The binder covered a mostly helical surface of its target, an HTH cro/C1-type domain-containing protein. This surface brought together an N-terminal loop, the helix following it and a helical stretch much later in the chain. The binder was an antibody Fv, and its residues are marked heavy or light and numbered sequentially along each chain, not by an antibody scheme. Nothing was measured experimentally: structures and binding effects alike were computational predictions.

Target sequence: MTVLPNIHPGEILLEEFLEPMGISQNALARATDVPPRRINEIVLGKRGITADTAVRLAAALGTTERFWLGLQADYELEQAHRALGDLPSRIKRLAA

Starting design: VH: EVQLVQSGAEVKKPGSSVKVSCKASGGTLSGYDISWVRQAPGQGLEWMGGISSFSGSINYAQKFQGRVTITADESTSTAYMELSSLRSEDTAVYYCARLGGGGEEVDIWGQGTLVTVSS VL: NFMLTQPHSVSESPGKTVTISCTRSSGKIRSNAVYWYQQRPGSAPTTVIYRSDRRPSGVPDRFSGSIDSSSNSASLTISGLKTEDEADYYCQSLDYMNQSWVFGGGTKLTVL

Structure prediction before any mutation:
């Protein structure tokens, strides 16, 4: 059973937006008024997307803000599930 | 059990519009992604558009841009798809789908609505 | 703006294993965004695989999904074939930039 890689939102930013649109990381950093290191670390998967960054990326790239937060949430939930293993299936639902 | 119940079959004339409804029975559409997919006789599945619950956007396939309108009424747990300027090529079964929210929650498809466009 | 290509039909005997491919024409196939649907004649589609290799509750474990990055493709594998598996199968993926779904052309599975 091969475990598929967890997809960091930085991979989506780079490969589905920046590369096809011909936008460099430095150009994105200038457009969003953030240090280039922030963009680079996101692209490399070393930094997550915060709400502040999501607002800036949405404005620059023409997405909704929640698009970026959704990718981040999906990534974090997948990480949590891998760390927890079968624990969630052992948690009993609280009675209503 | 949650079910998606769609409006009944329709026969339409070219140039007219159709509005198909999709109601969640025993559950809700609120907070879920909703998609509309059609299938012409003997053909494959074709995505028309949908609502992203997380991004909040309503998106349409480029082929249908300008002719399709997707809306939802959260108070009645009903989604709608309206297709205008109908042509014979629009004869198809139209499906709505509610994507699962995660965990063991499954995707749910409506039963389909046949729209026949003929003179 | 990519296409997903599936074989038009496949066939195999009961008890055997069949694999249906789904190849993405441009850009990288995304392992977190591939879905497989089963459609029997006259019925609505049902999801048999989501996020490339996961099964919804109620789908038999003889259904499995995989990704082959080198061929830029996804696969649906059905082992222990039963006559009830005879259906059309569609792959689907997400086009993130265009915020849209892309369906494969569909594969008719015949169980002989």
């Amino acid at each position: 059973m091969t475990v598929l890689p967890n997809i960091h939102p930085g991979e989506i930013l780079l490969e589905e937006f920046l590369e096809p649109m011909g936008i460099s990381q430095n150009a994105l950093a200038r457009a969003t008024d953030v240090p280039p290191r922030r963009i680079n670390e996101i692209v490399l998967g070393k930094r997550g997307i915060t709400a502040d960054t999501a607002v800036r990326l949405a404005a620059a790239l023409g997405t909704t803000e929640r698009f970026w937060l959704g990718l981040q949430a999906d990534y974090e939930l997948e990480q949590a599930h891998r760390a927890l293993g079968d624990l969630p299936s052992r948690i009993k639902r609280l009675a209503a | 059990e949650v079910q998606l119940v769609q409006s009944g079959a329709e026969v339409k004339k070219p140039g007219s519009s159709v509005k198909v409804s999709c109601k969640a029975s025993g559950g809700t559409l609120s907070g879920y992604d909703i998609s509309w997919v059609r299938q012409a006789p003997g053909q494959g599945l074709e995505w028309m558009g949908g609502i992203s619950s997380f991004s909040g956007s309503i998106n349409y396939a480029q082929k249908f841009q300008g002719r399709v309108t997707i809306t939802a009424d959260e108070s009645t747990s009903t989604a709608y798809m309206e297709l205008s300027s109908l042509r014979s090529e629009d004869t198809a079964v139209y499906y709505c789908a509610r994507l699962g929210g995660g965990g063991e929650e499954v995707d749910i498809w409506g039963q389909g609505t046949l729209v026949t466009v003929s003179s | 703006n990519f296409m997903l290509t599936q074989p038009h039909s496949v066939s195999e005997s009961p008890g055997k294993t069949v694999t249906i491919s789904c190849t993405r024409s441009s850009g990288k196939i995304r392992s977190n965004a591939v879905y497989w649907y089963q459609q029997r004649p006259g019925s609505a589609p049902t999801t048999v695989i989501y996020r490339s290799d996961r099964r919804p509750s109620g789908v038999p474990d003889r259904f499995s999904g995989s990704i082959d990055s080198s061929s830029n493709s996804a696969s649906l594998t059905i082992s222990g074939l039963k006559t009830e598996d005879e259906a059309d199968y569609y792959c689907q993926s997400l086009d993130y930039m265009n915020q849209s779904w892309v369906f494969g052309g569909g594969t008719k599975l015949t169980v002989l």

The starting design served as the first lead. Each trial was built on the current lead and compared with it, and substitutions were carried forward only when they improved on it.

Trial 1 made light M97V, a predicted regression from the current lead. The methionine, in CDR-L3, had rested against target P20, whereas the valine variant could not be placed reliably on the target. A short, branched side chain may have lacked the reach needed here.

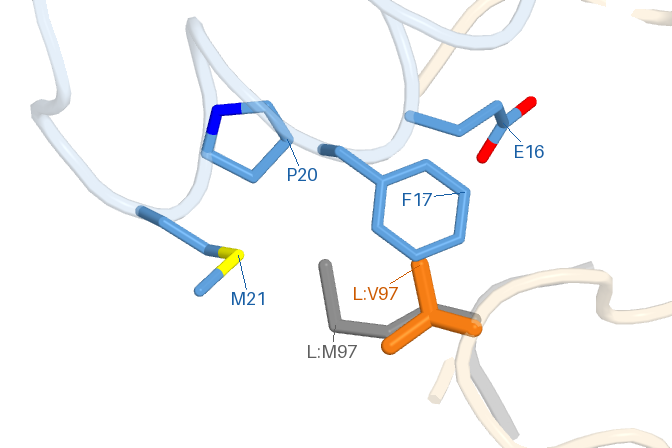
Light M97V near target E16, F17, P20 and M21, with the old side chain in gray, the new one in orange and target residues in blue. In every panel, a dashed line is a polar contact in that particular model; the text counts only contacts that most of the models share.

In trial 2, the binder with light D53Q was expected to bind about as avidly as the current lead. Aspartate and glutamine both lay against target L4 from CDR-L2, suggesting that this contact did not need a charge. Nearby, light R51 exchanged a salt bridge with target E78 for one with D74. The substitution was not kept.

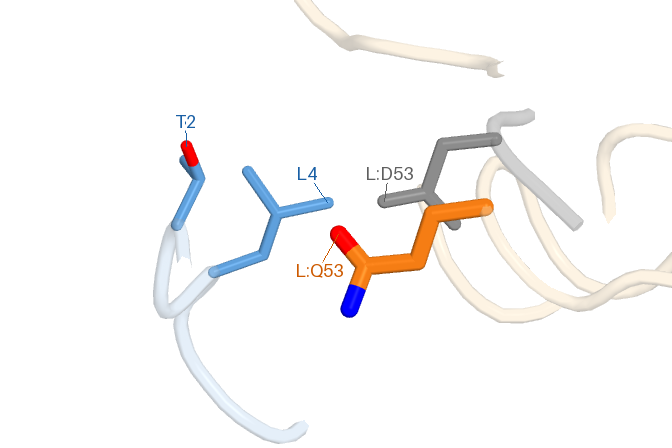
Light D53Q beside target T2 and L4.

Trial 3 combined heavy F54N/light R30E, which, per the model, probably lowered affinity sharply. Heavy F54, in CDR-H2, had covered target G70. Light R30, in CDR-L1, had formed salt bridges with target E11, E15 and E16 while leaning on I12 and E16. No dependable arrangement of the variant complex emerged. A glutamate facing three others would be repelled, but the loss of the heavy-chain ring could also have contributed.

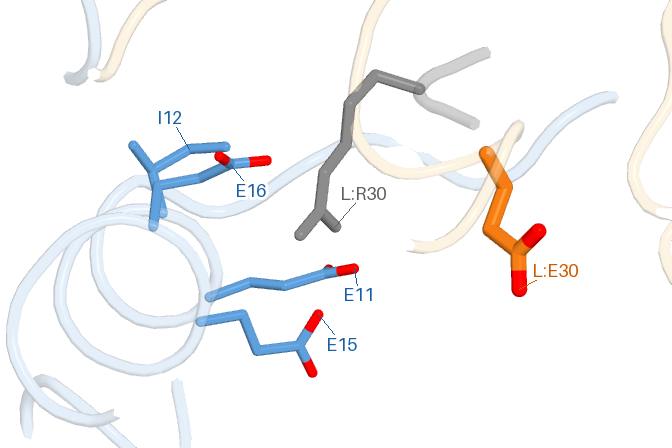
Light R30E among target E11, I12, E15 and E16, with the variant laid onto the earlier design's pose.

Carrying heavy F54L/light N32Y, the binder of trial 4 was predicted to attach far less firmly. Light N32, in CDR-L1, had sat against target I7, and heavy F54 against target G70. The variant's position was too uncertain to assign new contacts. Tyrosine may have been too bulky for the asparagine's space, although the two substitutions were not tested separately.

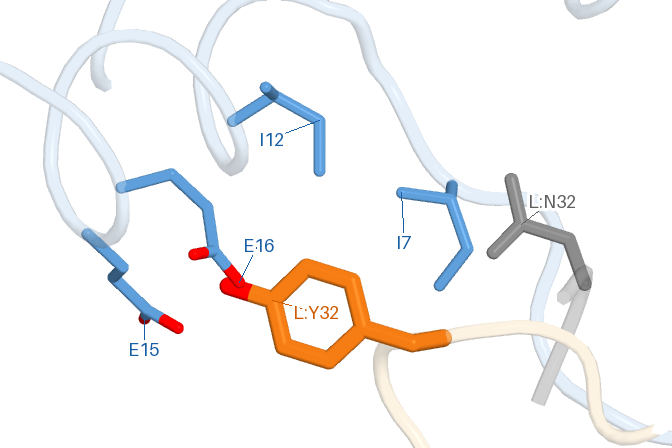
Light N32Y near target I7, I12, E15 and E16, with the variant superimposed on the earlier design's pose.

Once light S31T/Y96R was in the sequence, in trial 5, computed affinity was much lower. Light S31 had touched target L4, while light Y96 in CDR-L3 had spanned target I12, E16, F67 and L71, linking the two helical parts of the site. The variant had no trustworthy binding geometry. Putting a charge into that largely hydrophobic patch was a plausible cause, though the threonine could not be excluded.

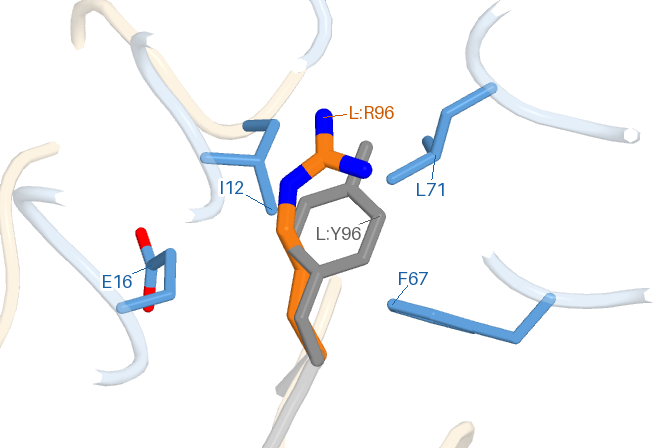
Light Y96R with target I12, E16, F67 and L71.

The modelled effect of trial 6, heavy S57H, was roughly neutral for binding. The CDR-H2 serine had only grazed target T64, and the larger histidine made fuller contact with it. Light R30 also settled against target E15. These additions brought no evident benefit, and serine stayed.

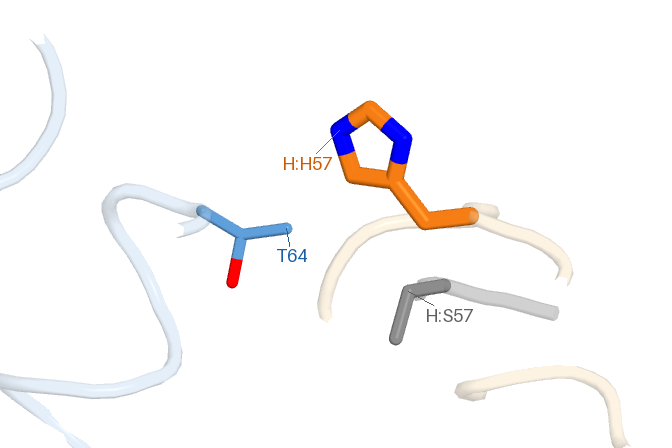
Heavy S57H next to target T64.

Trial 7 made light K28Y/S31Y, a large predicted regression from the current lead. In CDR-L1, light K28 had paired with target E15 and light S31 had fitted beside target L4. With two tyrosines there, the binder could not be positioned with confidence. Loss of the salt bridge, crowding against the target's N-terminal loop, or both could have been responsible.

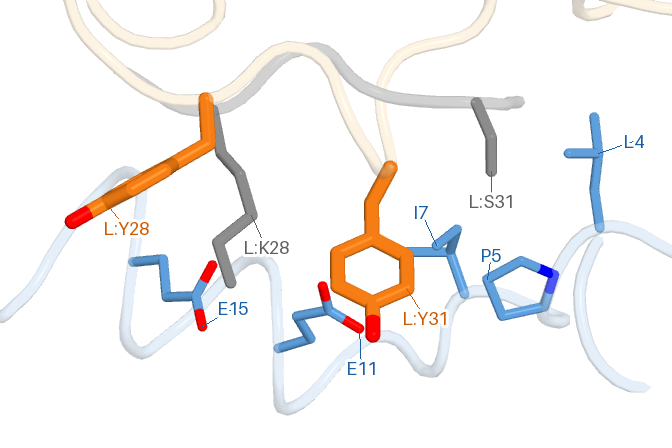
Light K28Y/S31Y near target L4, P5, I7, E11 and E15, with the variant overlaid on the earlier design's pose.

In trial 8, the binder with heavy E104R was expected to bind more avidly than the current lead. The CDR-H3 glutamate had made no consistent contact, whereas arginine reached target P88. Heavy F54 additionally met target A73, and light S31 gained a hydrogen bond to the backbone of target P5. The arginine formed no salt bridge in this structure, but the charge reversal plausibly suited a site rich in acidic residues. Heavy E104R was carried forward.

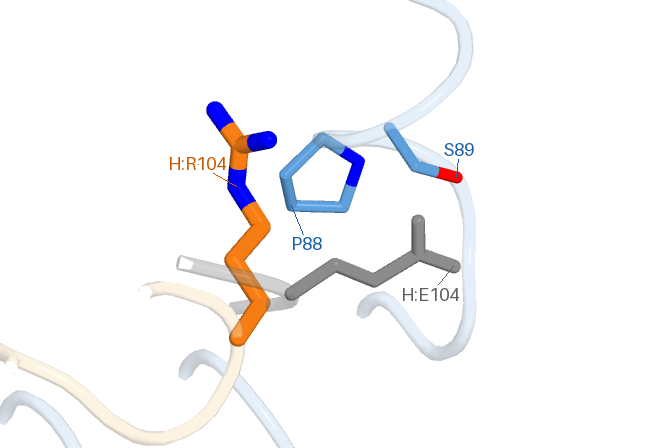
Heavy E104R near target P88 and S89, with the old binder laid onto the new pose.

Trial 9 introduced light Y96L, which, according to the model, probably cut affinity by a wide margin. Of the tyrosine's contacts with target I12, E16, F67 and L71, leucine retained only I12. Because this substitution came alone, it suggested that hydrophobicity was not enough, and that the length and flat face of the ring were needed to bridge the patch.

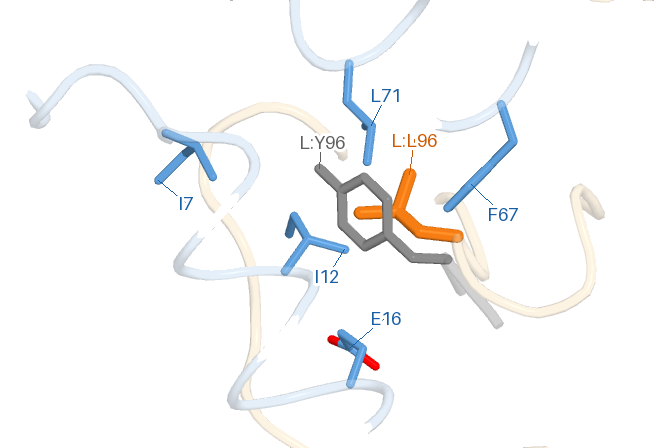
Light Y96L with target I7, I12, E16, F67 and L71.

Carrying light S52A/M97R, the binder of trial 10 was predicted to attach more firmly. Light position 52, in CDR-L2, merely brushed target L4 as either serine or alanine. In the current lead, light M97 had lain against target F17 and M21, and arginine kept both while adding E16. Elsewhere, heavy R104 left target P88 to form a salt bridge with E78 and rest on H81, and light R51 gained a salt bridge to target D74. The contact of heavy F54 with target A73 and the hydrogen bond from light S31 to target P5 disappeared.

Arginine's long stem could stand in for methionine while bringing a positive charge toward acidic residues, although neither substitution could be credited alone. Both joined heavy E104R in the current lead.

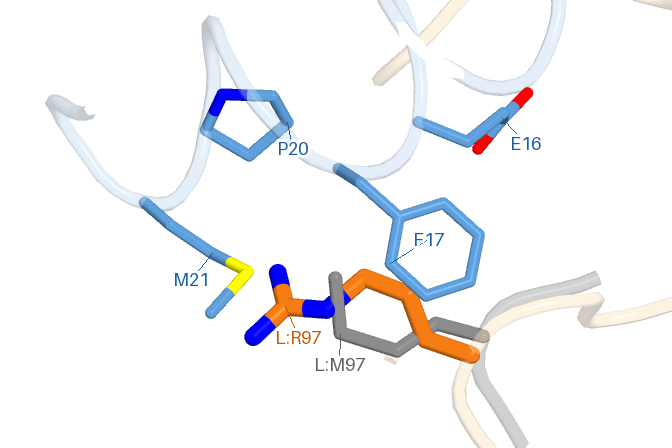
Light M97R beside target E16, F17, P20 and M21.

With light N32V in the sequence, in trial 11, computed affinity was lower. Valine still touched target I7, as asparagine had, but light R51 lost its salt bridge to target D74. A small polar amide may have suited the neighbourhood of that aspartate better than a nonpolar branch did.

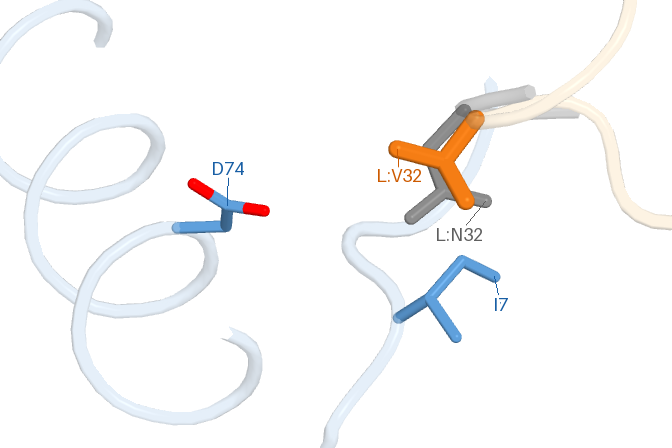
Light N32V with target I7 and D74.

The modelled effect of trial 12, light R54E, was unfavorable for binding. The CDR-L2 arginine had formed a salt bridge with target E78, despite lying near the like charge of target R82. Glutamate found no lasting partner, not even R82, and the bridge from light R51 to target D74 also went. Attraction to target E78 apparently mattered more than relief from the neighbouring positive charge.

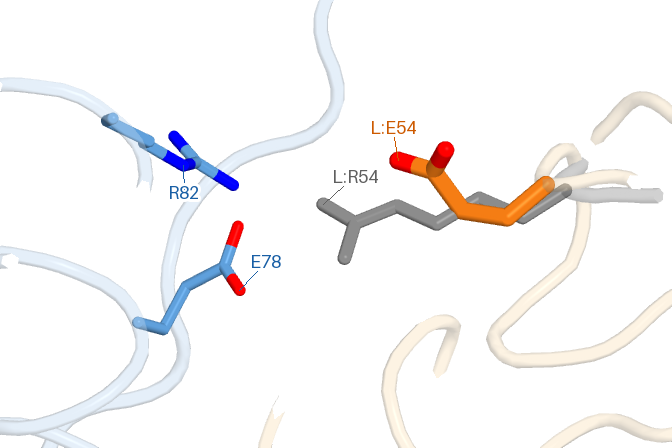
Light R54E near target E78 and R82.

Trial 13 made light K28R/Y96W, a predicted step back from the current lead. Light K28 had paired with target E11 in this lead, and arginine reached both E11 and E15. Tryptophan kept the tyrosine's contacts with target I12, E16, F67 and L71, and light R30 gained packing against target E15. However, light R51 let go of target D74, and light R97 of target E16. The larger ring may have displaced its neighbours, but the contacts at the substituted positions did not explain the decline.

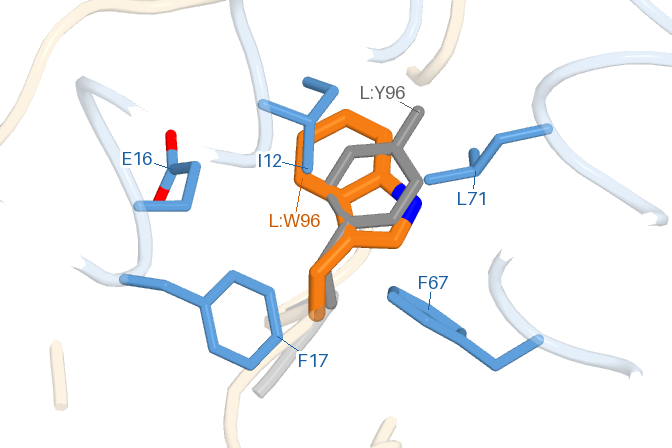
Light Y96W among target I12, E16, F17, F67 and L71.

In trial 14, the binder with light A52I/Y96I was expected to bind less avidly than the current lead. Light I52 pressed on target L4, which alanine had only skimmed, but light D53 and the framework residue light I67 both lost contact with that leucine. Light I96 held target I12 and F67 while giving up E16 and L71, and light R51 parted from target D74. Competition for space around target L4 and poorer coverage of the hydrophobic patch were both possible costs.

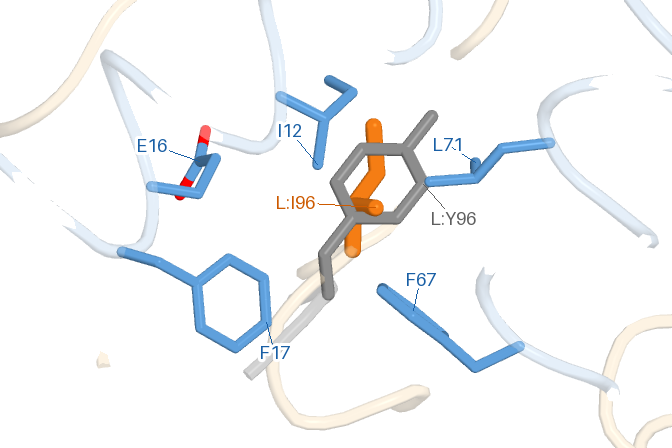
Light Y96I with target I12, E16, F17, F67 and L71.

Trial 15 combined heavy F54L/S55R, which, per the model, probably left affinity about where it was. In the current lead, heavy F54 had made a backbone hydrogen bond to target R66 and lain across R66, L69 and G70, whereas leucine scarcely reached R66. Heavy S55 had also touched target R66, and arginine instead made a backbone hydrogen bond to target T64 and met F67. Light R30 added packing against target E15, while light R51 lost target D74. Gains and losses may have cancelled, and neither substitution was kept.

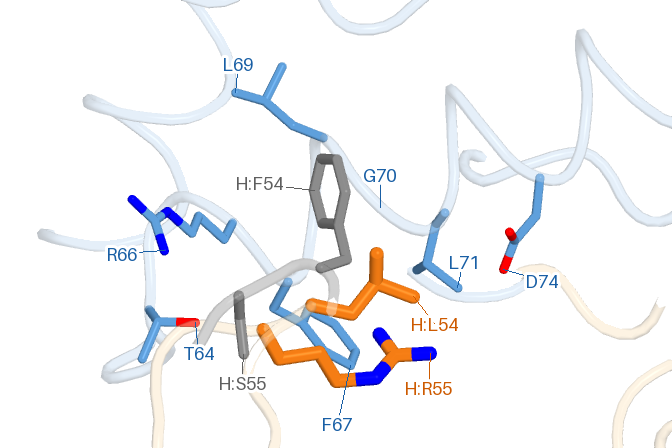
Heavy F54L/S55R near target T64, R66, F67, L69, G70, L71 and D74.

Carrying heavy S55F, the binder of trial 16 was predicted to attach more firmly. In place of serine's contact with target R66, the new residue made a backbone hydrogen bond to target T64 and spread its ring over F67, G70 and L71. Light R97 lost its contact with target E16. The ring plausibly helped by covering nonpolar helix surface, where the glycine left room for a close approach. The substitution was kept.

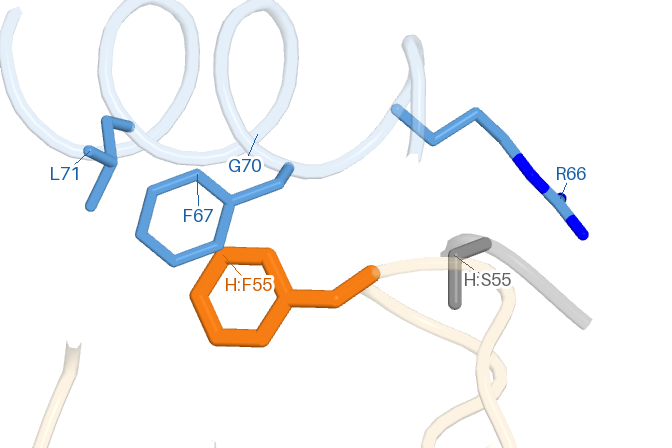
Heavy S55F with target R66, F67, G70 and L71.

The best-ranked design in the series carried heavy S55F/E104R and light S52A/M97R. It was predicted to bind far better than the starting design, and its interface was modelled with confidence.

Final design: VH: EVQLVQSGAEVKKPGSSVKVSCKASGGTLSGYDISWVRQAPGQGLEWMGGISSFFGSINYAQKFQGRVTITADESTSTAYMELSSLRSEDTAVYYCARLGGGGREVDIWGQGTLVTVSS VL: NFMLTQPHSVSESPGKTVTISCTRSSGKIRSNAVYWYQQRPGSAPTTVIYRADRRPSGVPDRFSGSIDSSSNSASLTISGLKTEDEADYYCQSLDYRNQSWVFGGGTKLTVL

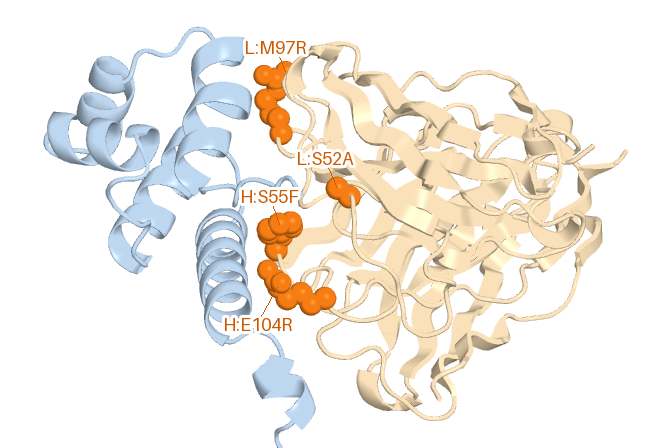
The whole final complex, with the target in pale blue, the binder in pale orange and side chains that differ from the start as orange spheres.

Overall, the predictions favored aromatic side chains on the target's hydrophobic patch, with positive charges around them. Tyrosine at light 96 bridged target I12, F67 and L71, and every variant that replaced it fared worse, although only leucine was tried alone. Phenylalanines at heavy 54 and 55 covered the helix around target G70. Light 97 appeared to need a long side chain, such as arginine, against target F17 and M21.

Basic residues faced two acidic clusters. In the final model, light R24, K28 and R30 between them engaged target E11, E15 and E16, while light R51, light R54 and heavy R104 engaged the cluster of target D74 and E78. Small residues sat by the N-terminal loop: light S31 against target L4, and light N32 against target I7, with a hydrogen bond to D74. The predictions argued against glutamate at light 54 or heavy 104, valine at light 32 or 97, and an aliphatic side chain at light 96. On the less certain evidence of paired substitutions, they also disfavored a negative charge at light 30 and bulky rings at light 28, 31 and 32.